# Redesigning a minibinder against a DUF503 domain-containing protein

The target is a DUF503 domain-containing protein from Savagea.

Target sequence: MIVSYECTFFIPAVHSLKAKRSIVQRMVQRARQRYNVSVSEVDFQDVWQRATIAVVAVSETKAVAEREVERVLALFESEVEWELTELVKDYF

Starting binder: DDDDDDDEDDLRFAQAKLKKHEEKPDTFERAIRKYAKKADKADDDSDELKRILKKLEKLKRLLKVVEGQKEEIKKHIDIFAKILKELKKKKSH

Predicted starting complex, target first:
Amino acid sequence: MIVSYECTFFIPAVHSLKAKRSIVQRMVQRARQRYNVSVSEVDFQDVWQRATIAVVAVSETKAVAEREVERVLALFESEVEWELTELVKDYF
Amino acid sequence: DDDDDDDEDDLRFAQAKLKKHEEKPDTFERAIRKYAKKADKADDDSDELKRILKKLEKLKRLLKVVEGQKEEIKKHIDIFAKILKELKKKKSH
Repeated sequence: MIVSYECTFFIPAVHSLKAKRSIVQRMVQRARQRYNVSVSEVDFQDVWQRATIAVVAVSETKAVAEREVERVLALFESEVEWELTELVKDYF
Repeated sequence: DDDDDDDEDDLRFAQAKLKKHEEKPDTFERAIRKYAKKADKADDDSDELKRILKKLEKLKRLLKVVEGQKEEIKKHIDIFAKILKELKKKKSH
């Protein structure tokens, strides 16, 4: 079972593209280290205050895969000034 | 608390991570084959076919994310193994 969330965030406190990329990379690596997921920024890489991050989990059951992806979303939403603006869920 | 023990634990952690990721591409390939069969069965120019093709395109894109992360884990393991080998050589002097 494959579960994928594409999460789009608005990050208003960022004032340069370099700062945005650094913050996004830190959160991507944190998610990779903590959870059994595959994670990458997939859109708005050249835009200051926006990022779309794909979070993908693979498990024998949908429930286990969705739980991992939900934990990553909770991690991203725990970050101050990260505002979720769009969420696209896919199940395969 | 020995630095060598910590380095060996980091290597074991990375190897365990790789093992969890080893089979993920195969799961994606099976899903791609499943949706390809669904596309073959769908009526031409149907809304169902359009939805299946969008799912296939997304699966192929997500497979690249999965494979890229697996390769990064492999690189970290190789780097860690080289560091440990060099540290053991220094201790033999």

All structures and binding outcomes here come from prediction, and none has been measured.

## Design 1: K55→N, L62→I, E72→D

With K55→N, L62→I and E72→D in the binder's second helix, the design scores far below the starting sequence, our initial reference. In the reference, K55 hydrogen-bonds to the target's Y91 backbone, L62 rests on target V56, and E72 forms a salt bridge with target R32. The new complex cannot be modelled reliably, so the cause is unclear.

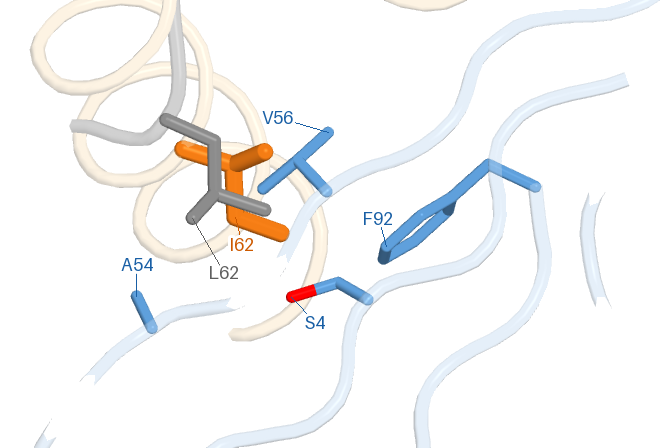
L62→I near target S4, V56 and F92, with the old side chain gray, the new one orange and target residues blue. In every panel, a dashed line is a polar contact in that particular model; the text follows the consensus of the predictions, so the two can differ.

## Design 2: L62→Y, V66→A, Q69→T

Together, L62→Y, V66→A and Q69→T are predicted to be neutral. Tyrosine adds hydrogen bonds to target S4 and E6, but alanine only grazes target S38, and threonine keeps just one of glutamine's hydrogen bonds, to the target's V39 backbone. Binder K58 also loses its salt bridge to target E6. Gains and losses may cancel, and the reference stays.

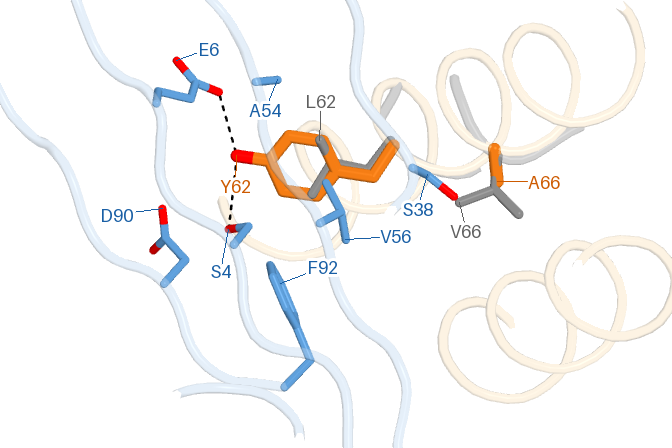
L62→Y and V66→A with target S4, E6, S38 and V56.

## Design 3: F13→T, K20→Q, K24→Y

Predicted binding is weaker with F13→T, K20→Q and K24→Y in the first helix. Tyrosine preserves lysine's contacts with target N36 and V58. However, position 20 largely lets go of target N36, and position 13 loses its faint touch on target Q33. Thinner coverage of this region may explain the drop.

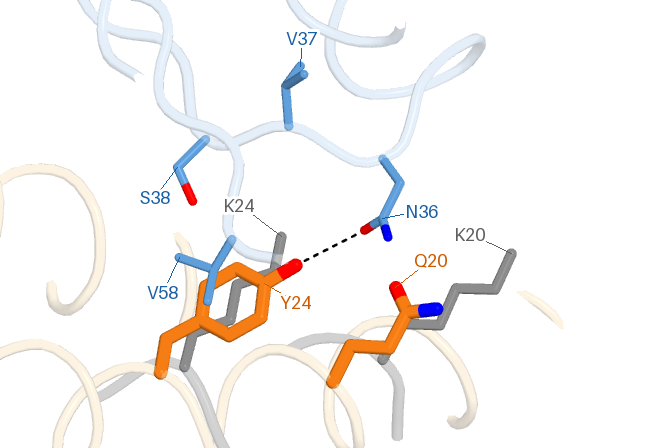
K24→Y and K20→Q beside target N36 and V58.

## Design 4: F28→I, V65→N, V66→M

The swaps F28→I, V65→N and V66→M are predicted to be strongly deleterious. In the reference, F28 covers the target's hydrophobic I2, V56 and V58, while the two valines lie along the target strand around S38. Reshaping this snug region could be costly, but the new binder's placement is too uncertain to tell.

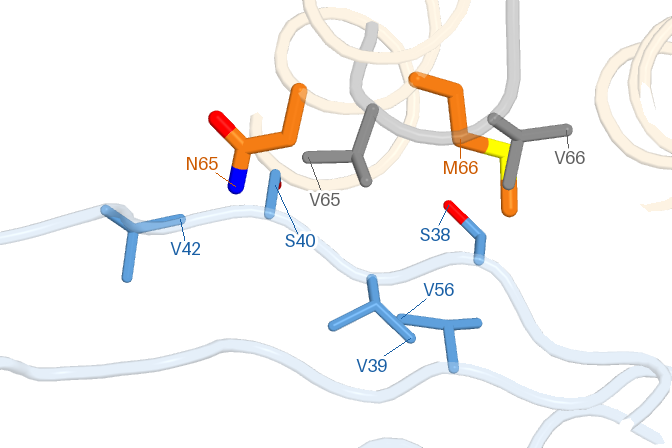
V65→N and V66→M near target S38, V39 and S40.

## Design 5: F28→I, R61→H, L62→T

Combining F28→I, R61→H and L62→T is inferior by the score. Isoleucine keeps target I2 but misses V56 and V58, while threonine still meets target V56. Histidine offers target E6 a hydrogen bond in place of a salt bridge, and binder K58 loses its own bridge to that residue. Reduced hydrophobic cover and charge pairing could both contribute.

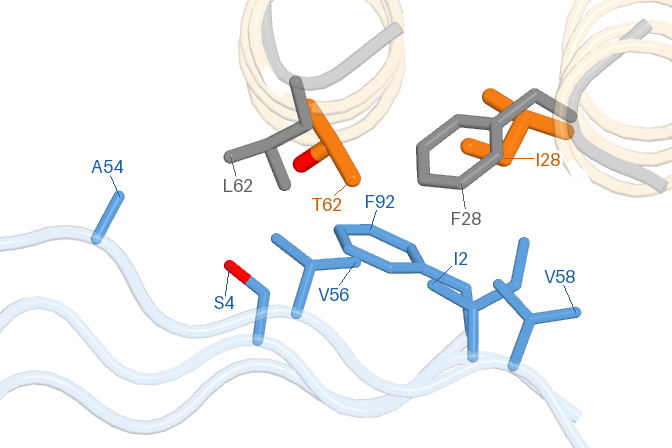
L62→T and F28→I facing target I2, V56 and V58.

## Design 6: D10→N, K17→Q, H76→D

Predicted affinity increases with D10→N, K17→Q and H76→D, and this design becomes the reference. The contacts do not explain why. Positions 10 and 76 have no persistent target partner before or after, and Q17 gives up lysine's hydrogen bond to the target's R32 backbone. One possibility is that less positive charge suits the target's arginine-rich helix.

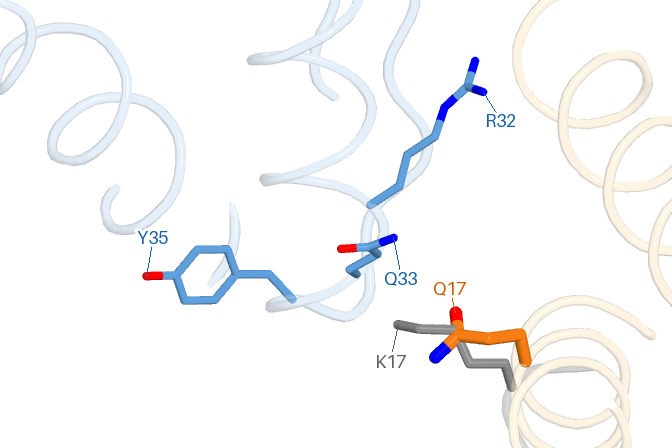
K17→Q beside target R32, Q33 and Y35.

## Design 7: K20→P, K55→R, E72→D

The design with K20→P, K55→R and E72→D scores below the new reference. Arginine adds a salt bridge to target D90, and aspartate keeps the one to target R32. Proline, though, loses most of the contact with target N36. Lacking a backbone NH, it may also disturb the binder's first helix.

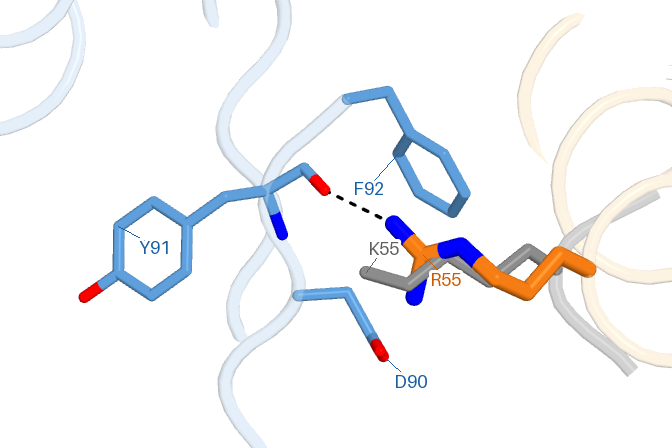
K55→R next to target D90, Y91 and F92.

## Design 8: T27→F, K58→S, L62→N

T27→F, K58→S and L62→N leave predicted affinity about unchanged, so they are not kept. Phenylalanine extends the first helix's reach to target S59 and E60. Serine trades salt bridges with target E6 and D90 for a hydrogen bond to D90, and asparagine bonds to target S4 but leaves F92. New contacts seem to offset old ones.

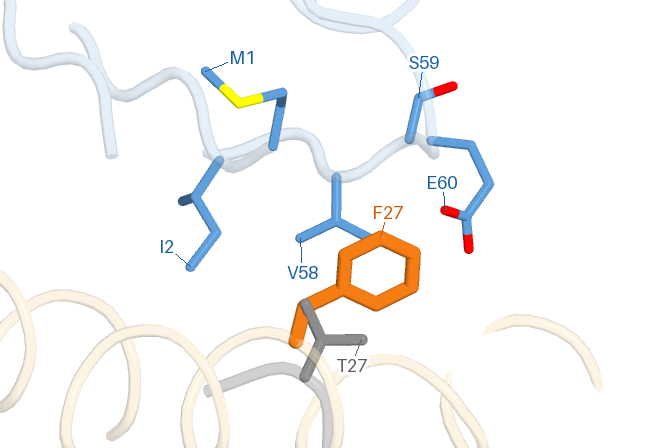
T27→F near target I2, V58, S59 and E60.

## Design 9: Q17→R, L62→M, E72→F

Predicted binding is much weaker with Q17→R, L62→M and E72→F. Arginine finds no lasting partner, and methionine keeps target S4 and V56 but not F92. Phenylalanine lies against target R32 without being able to form a salt bridge. Removing an acid while adding a base near that arginine is a plausible cause.

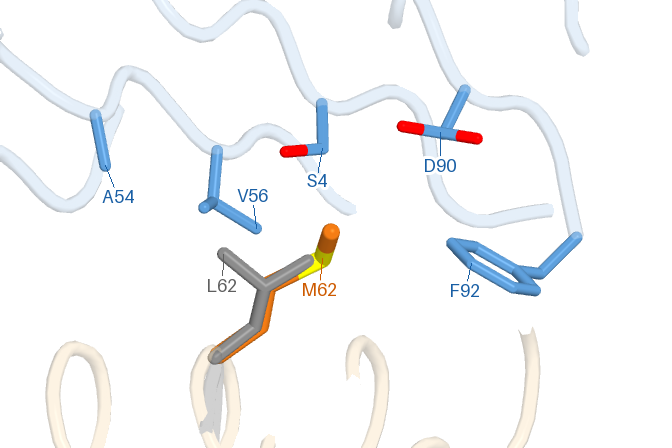
L62→M among target S4, V56 and F92.

## Design 10: K24→M, F28→L, Q69→E

With K24→M, F28→L and Q69→E, the design is far inferior by the score. Glutamate gains a salt bridge to target R32 but loses the hydrogen bond to the target's V37 backbone. Methionine cannot keep lysine's bond to target N36, leucine reaches only target I2, and binder V65 slips off target S38 and S40. The added charge pair apparently cannot cover these losses.

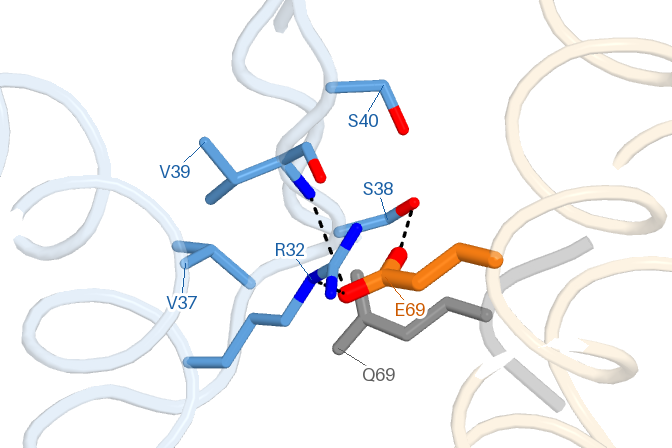
Q69→E by target R32, V37, S38 and V39.

## Design 11: K58→R, V66→Y, E72→L

Predicted affinity decreases sharply with K58→R, V66→Y and E72→L. Arginine pairs with target D90 but abandons E6 and F92, and the bulky tyrosine gains nothing at target S38. Leucine removes the salt bridge to target R32, as phenylalanine did in design 9, which suggests that an acid is useful here.

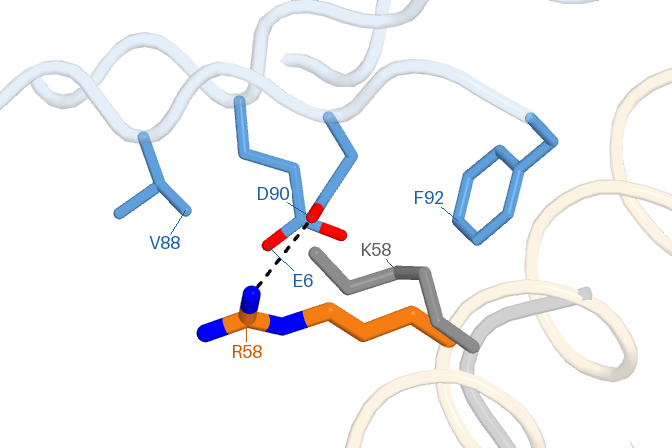
K58→R near target E6, D90 and F92.

## Design 12: K24→A, L59→E, L62→I

The set K24→A, L59→E and L62→I scores far below the reference. No dependable complex emerges, so any explanation is tentative. Alanine is probably too short to reach target N36 and V58 as lysine does. Glutamate puts a charge where leucine meets target F92, and β-branched isoleucine may fit differently over target V56.

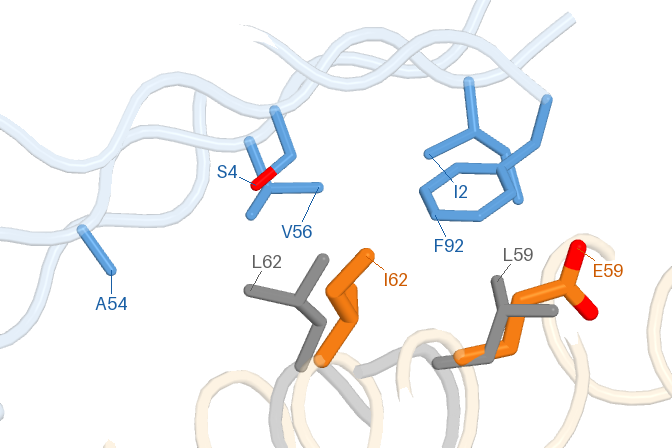
L62→I and L59→E with target S4, V56 and F92.

## Design 13: Q17→N, K24→W, Q69→T

Q17→N, K24→W and Q69→T are predicted to be beneficial as a group, and they join the earlier swaps in a new reference. Where glutamine only brushed the target, asparagine hydrogen-bonds to target N36 and the backbone of R32 and Y35. Tryptophan gives up lysine's hydrogen bond but spreads across target N36, V37, A57 and V58. Binder F13 also settles against target R34, Y35 and N36.

Threonine again keeps only the bond to the target's V39 backbone. A closer fit of the first helix is the likeliest source of the gain, though no swap is tested alone.

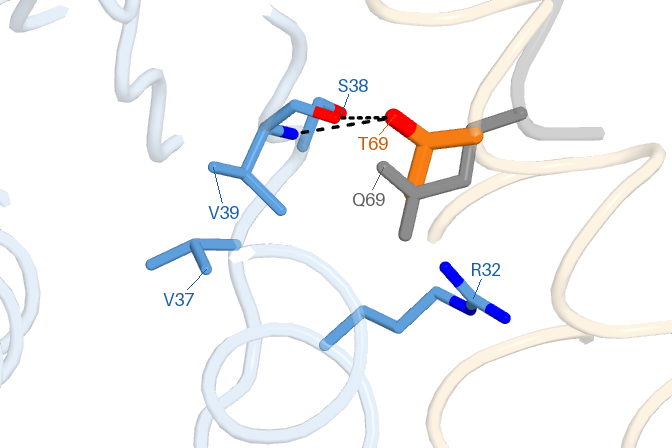
Q69→T alongside target R32, V37, S38 and V39.

## Design 14: F13→N, K70→I, D76→Y

The swaps F13→N, K70→I and D76→Y make predicted binding much weaker. Position 70 stays off the interface, but losing the ring at 13 ends its contact with target Q33 through N36. In this reference D76 forms a salt bridge with target R32 and a hydrogen bond with Q33, and tyrosine keeps neither. Binder N17 also sheds bonds, so the whole patch seems to loosen.

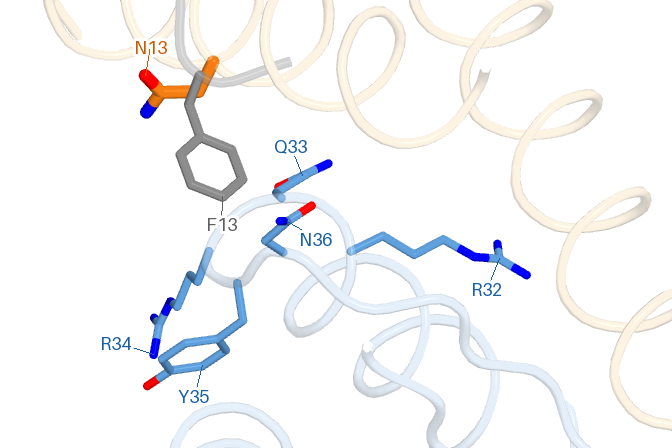
F13→N near target Q33, R34, Y35 and N36.

## Design 15: H21→Q, T27→I, R61→K

With H21→Q, T27→I and R61→K, the design scores level with the reference and is not adopted. Each swap preserves a role, which probably explains the tie. Glutamine bonds to target S38 and the V37 backbone as histidine does, isoleucine still meets target I2 and V58, and lysine still pairs with target E6.

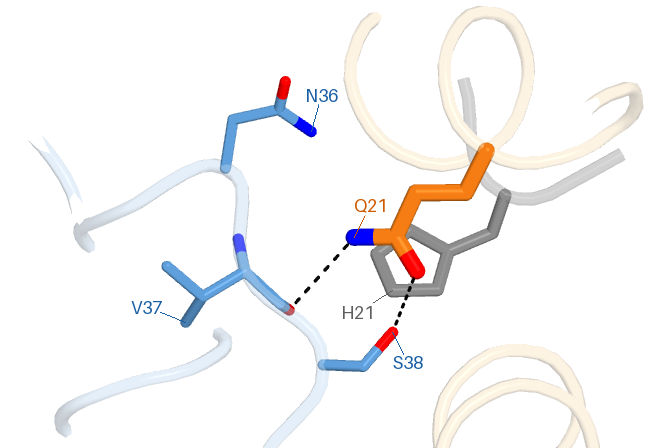
H21→Q beside target N36, V37 and S38.

## Design 16: F28→L, A31→E, Y35→M

In the binder's first helix, F28→L, A31→E and Y35→M are predicted to be neutral overall, and the reference holds. Leucine loses target V56, and methionine only skims target F92, which tyrosine covered. The longer side chain at 31 now reaches target I2 and F92, perhaps compensating. F28→L is therefore tolerable in this setting.

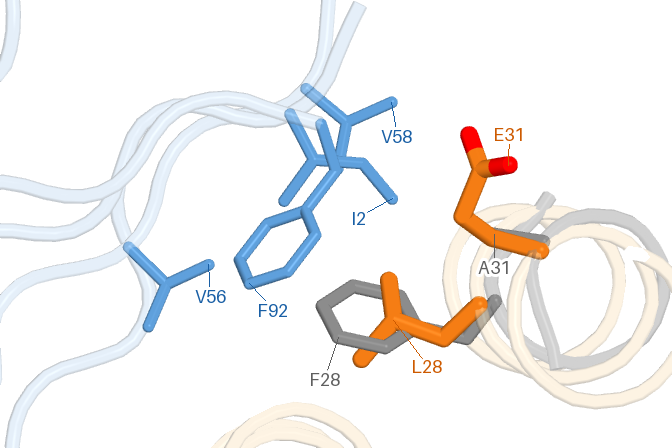
F28→L and A31→E facing target I2, V56 and F92.

## Design 17: F13→H, H21→T, V66→S

Predicted affinity decreases steeply with F13→H, H21→T and V66→S. Histidine replaces phenylalanine's broad contact with a hydrogen bond to the target's R34 backbone, and serine hardly meets target S38. Threonine loses the bonds from position 21 to target V37 and S38, probably because it is shorter than histidine or glutamine.

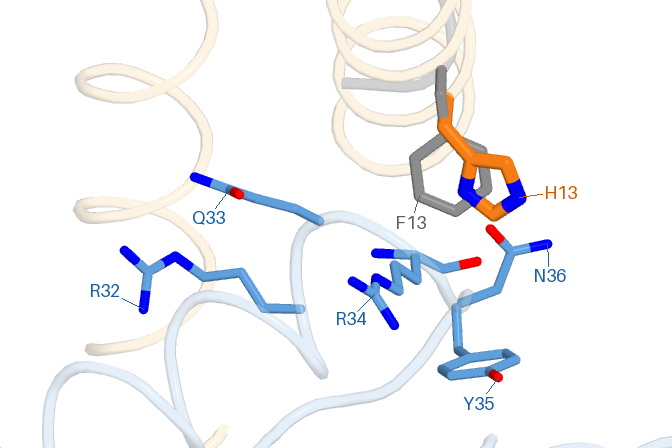
F13→H by target Q33, R34, Y35 and N36.

## Design 18: F13→Y, N17→A, V66→I

The combination of F13→Y, N17→A and V66→I is far inferior by the score. Tyrosine bonds to the backbone of target Y35 and N36 but lies against only Q33, and isoleucine makes scant contact with target S38. Alanine has no polar side chain to sustain asparagine's hydrogen bonds, likely an important part of the loss.

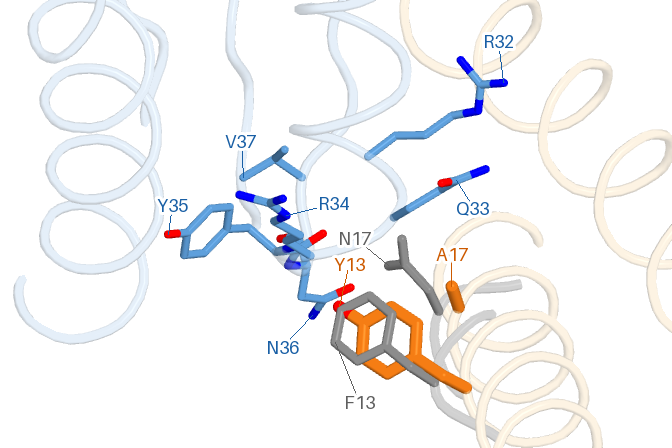
F13→Y and N17→A with target R32, Q33, Y35 and N36.

## Design 19: W24→L, A31→W, Y35→V

Predicted binding is weaker with W24→L, A31→W and Y35→V. Leucine retains only target V58 from tryptophan's wide footprint, and valine does not reach target F92. The new tryptophan at 31 meets target I2 and F92, but a large ring there does not appear to make up for the losses.

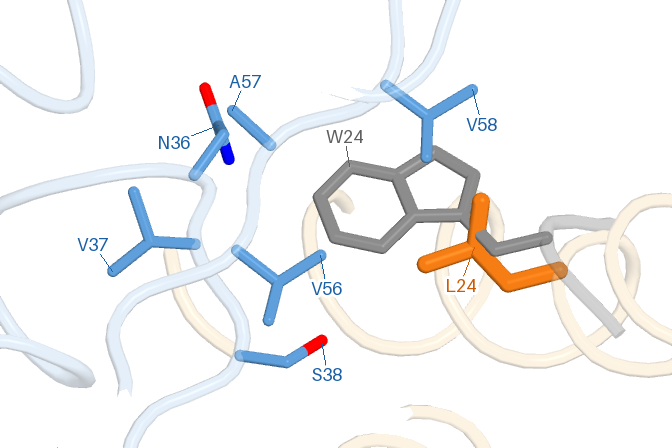
W24→L near target N36, V37, A57 and V58.

## The resulting binder

Design 13 is the best overall. It scores far above the start and has a confidently modelled interface. Relative to the start, it carries D10→N, K17→N, K24→W, Q69→T and H76→D.

Final sequence: DDDDDDDEDNLRFAQANLKKHEEWPDTFERAIRKYAKKADKADDDSDELKRILKKLEKLKRLLKVVEGTKEEIKKDIDIFAKILKELKKKKSH

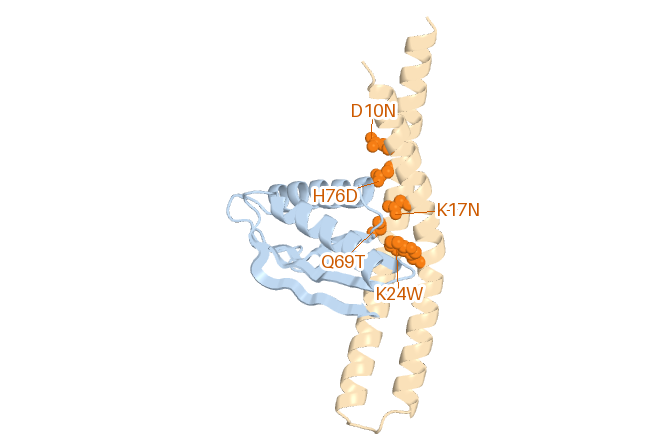
The whole complex, with the target pale blue, the binder pale orange and side chains that differ from the start as orange spheres.

## What this target wants

Because the swaps come in groups, preferences at single positions are inferences. Along the target's stretch from R32 to S38, the predictions favor phenylalanine at binder position 13, asparagine at 17, and a hydrogen-bonding histidine or glutamine at 21. A broad tryptophan at 24 links this stretch to the target strand bearing V58.

Over the target's sheet, the predictions favor mostly nonpolar cover of I2, V56, V58 and F92, supplied by binder T27, F28, Y35, L59 and L62. There is some latitude at 27, 28, 35 and 62 when other contacts compensate. Compact V65, V66 and T69 follow the target strand around S38.

The favored charges are complementary: acids at binder 72 and 76 for target R32, and basic side chains at 58 and 61 for target E6 and D90, although serine at 58 can be accommodated.

The predictions argue against replacing F13, stripping hydrogen bonds from 17 or 21, shrinking 24, putting proline at 20, or making 72 hydrophobic. Isoleucine at 62 is also suspect, since neither design containing it gives a reliable complex.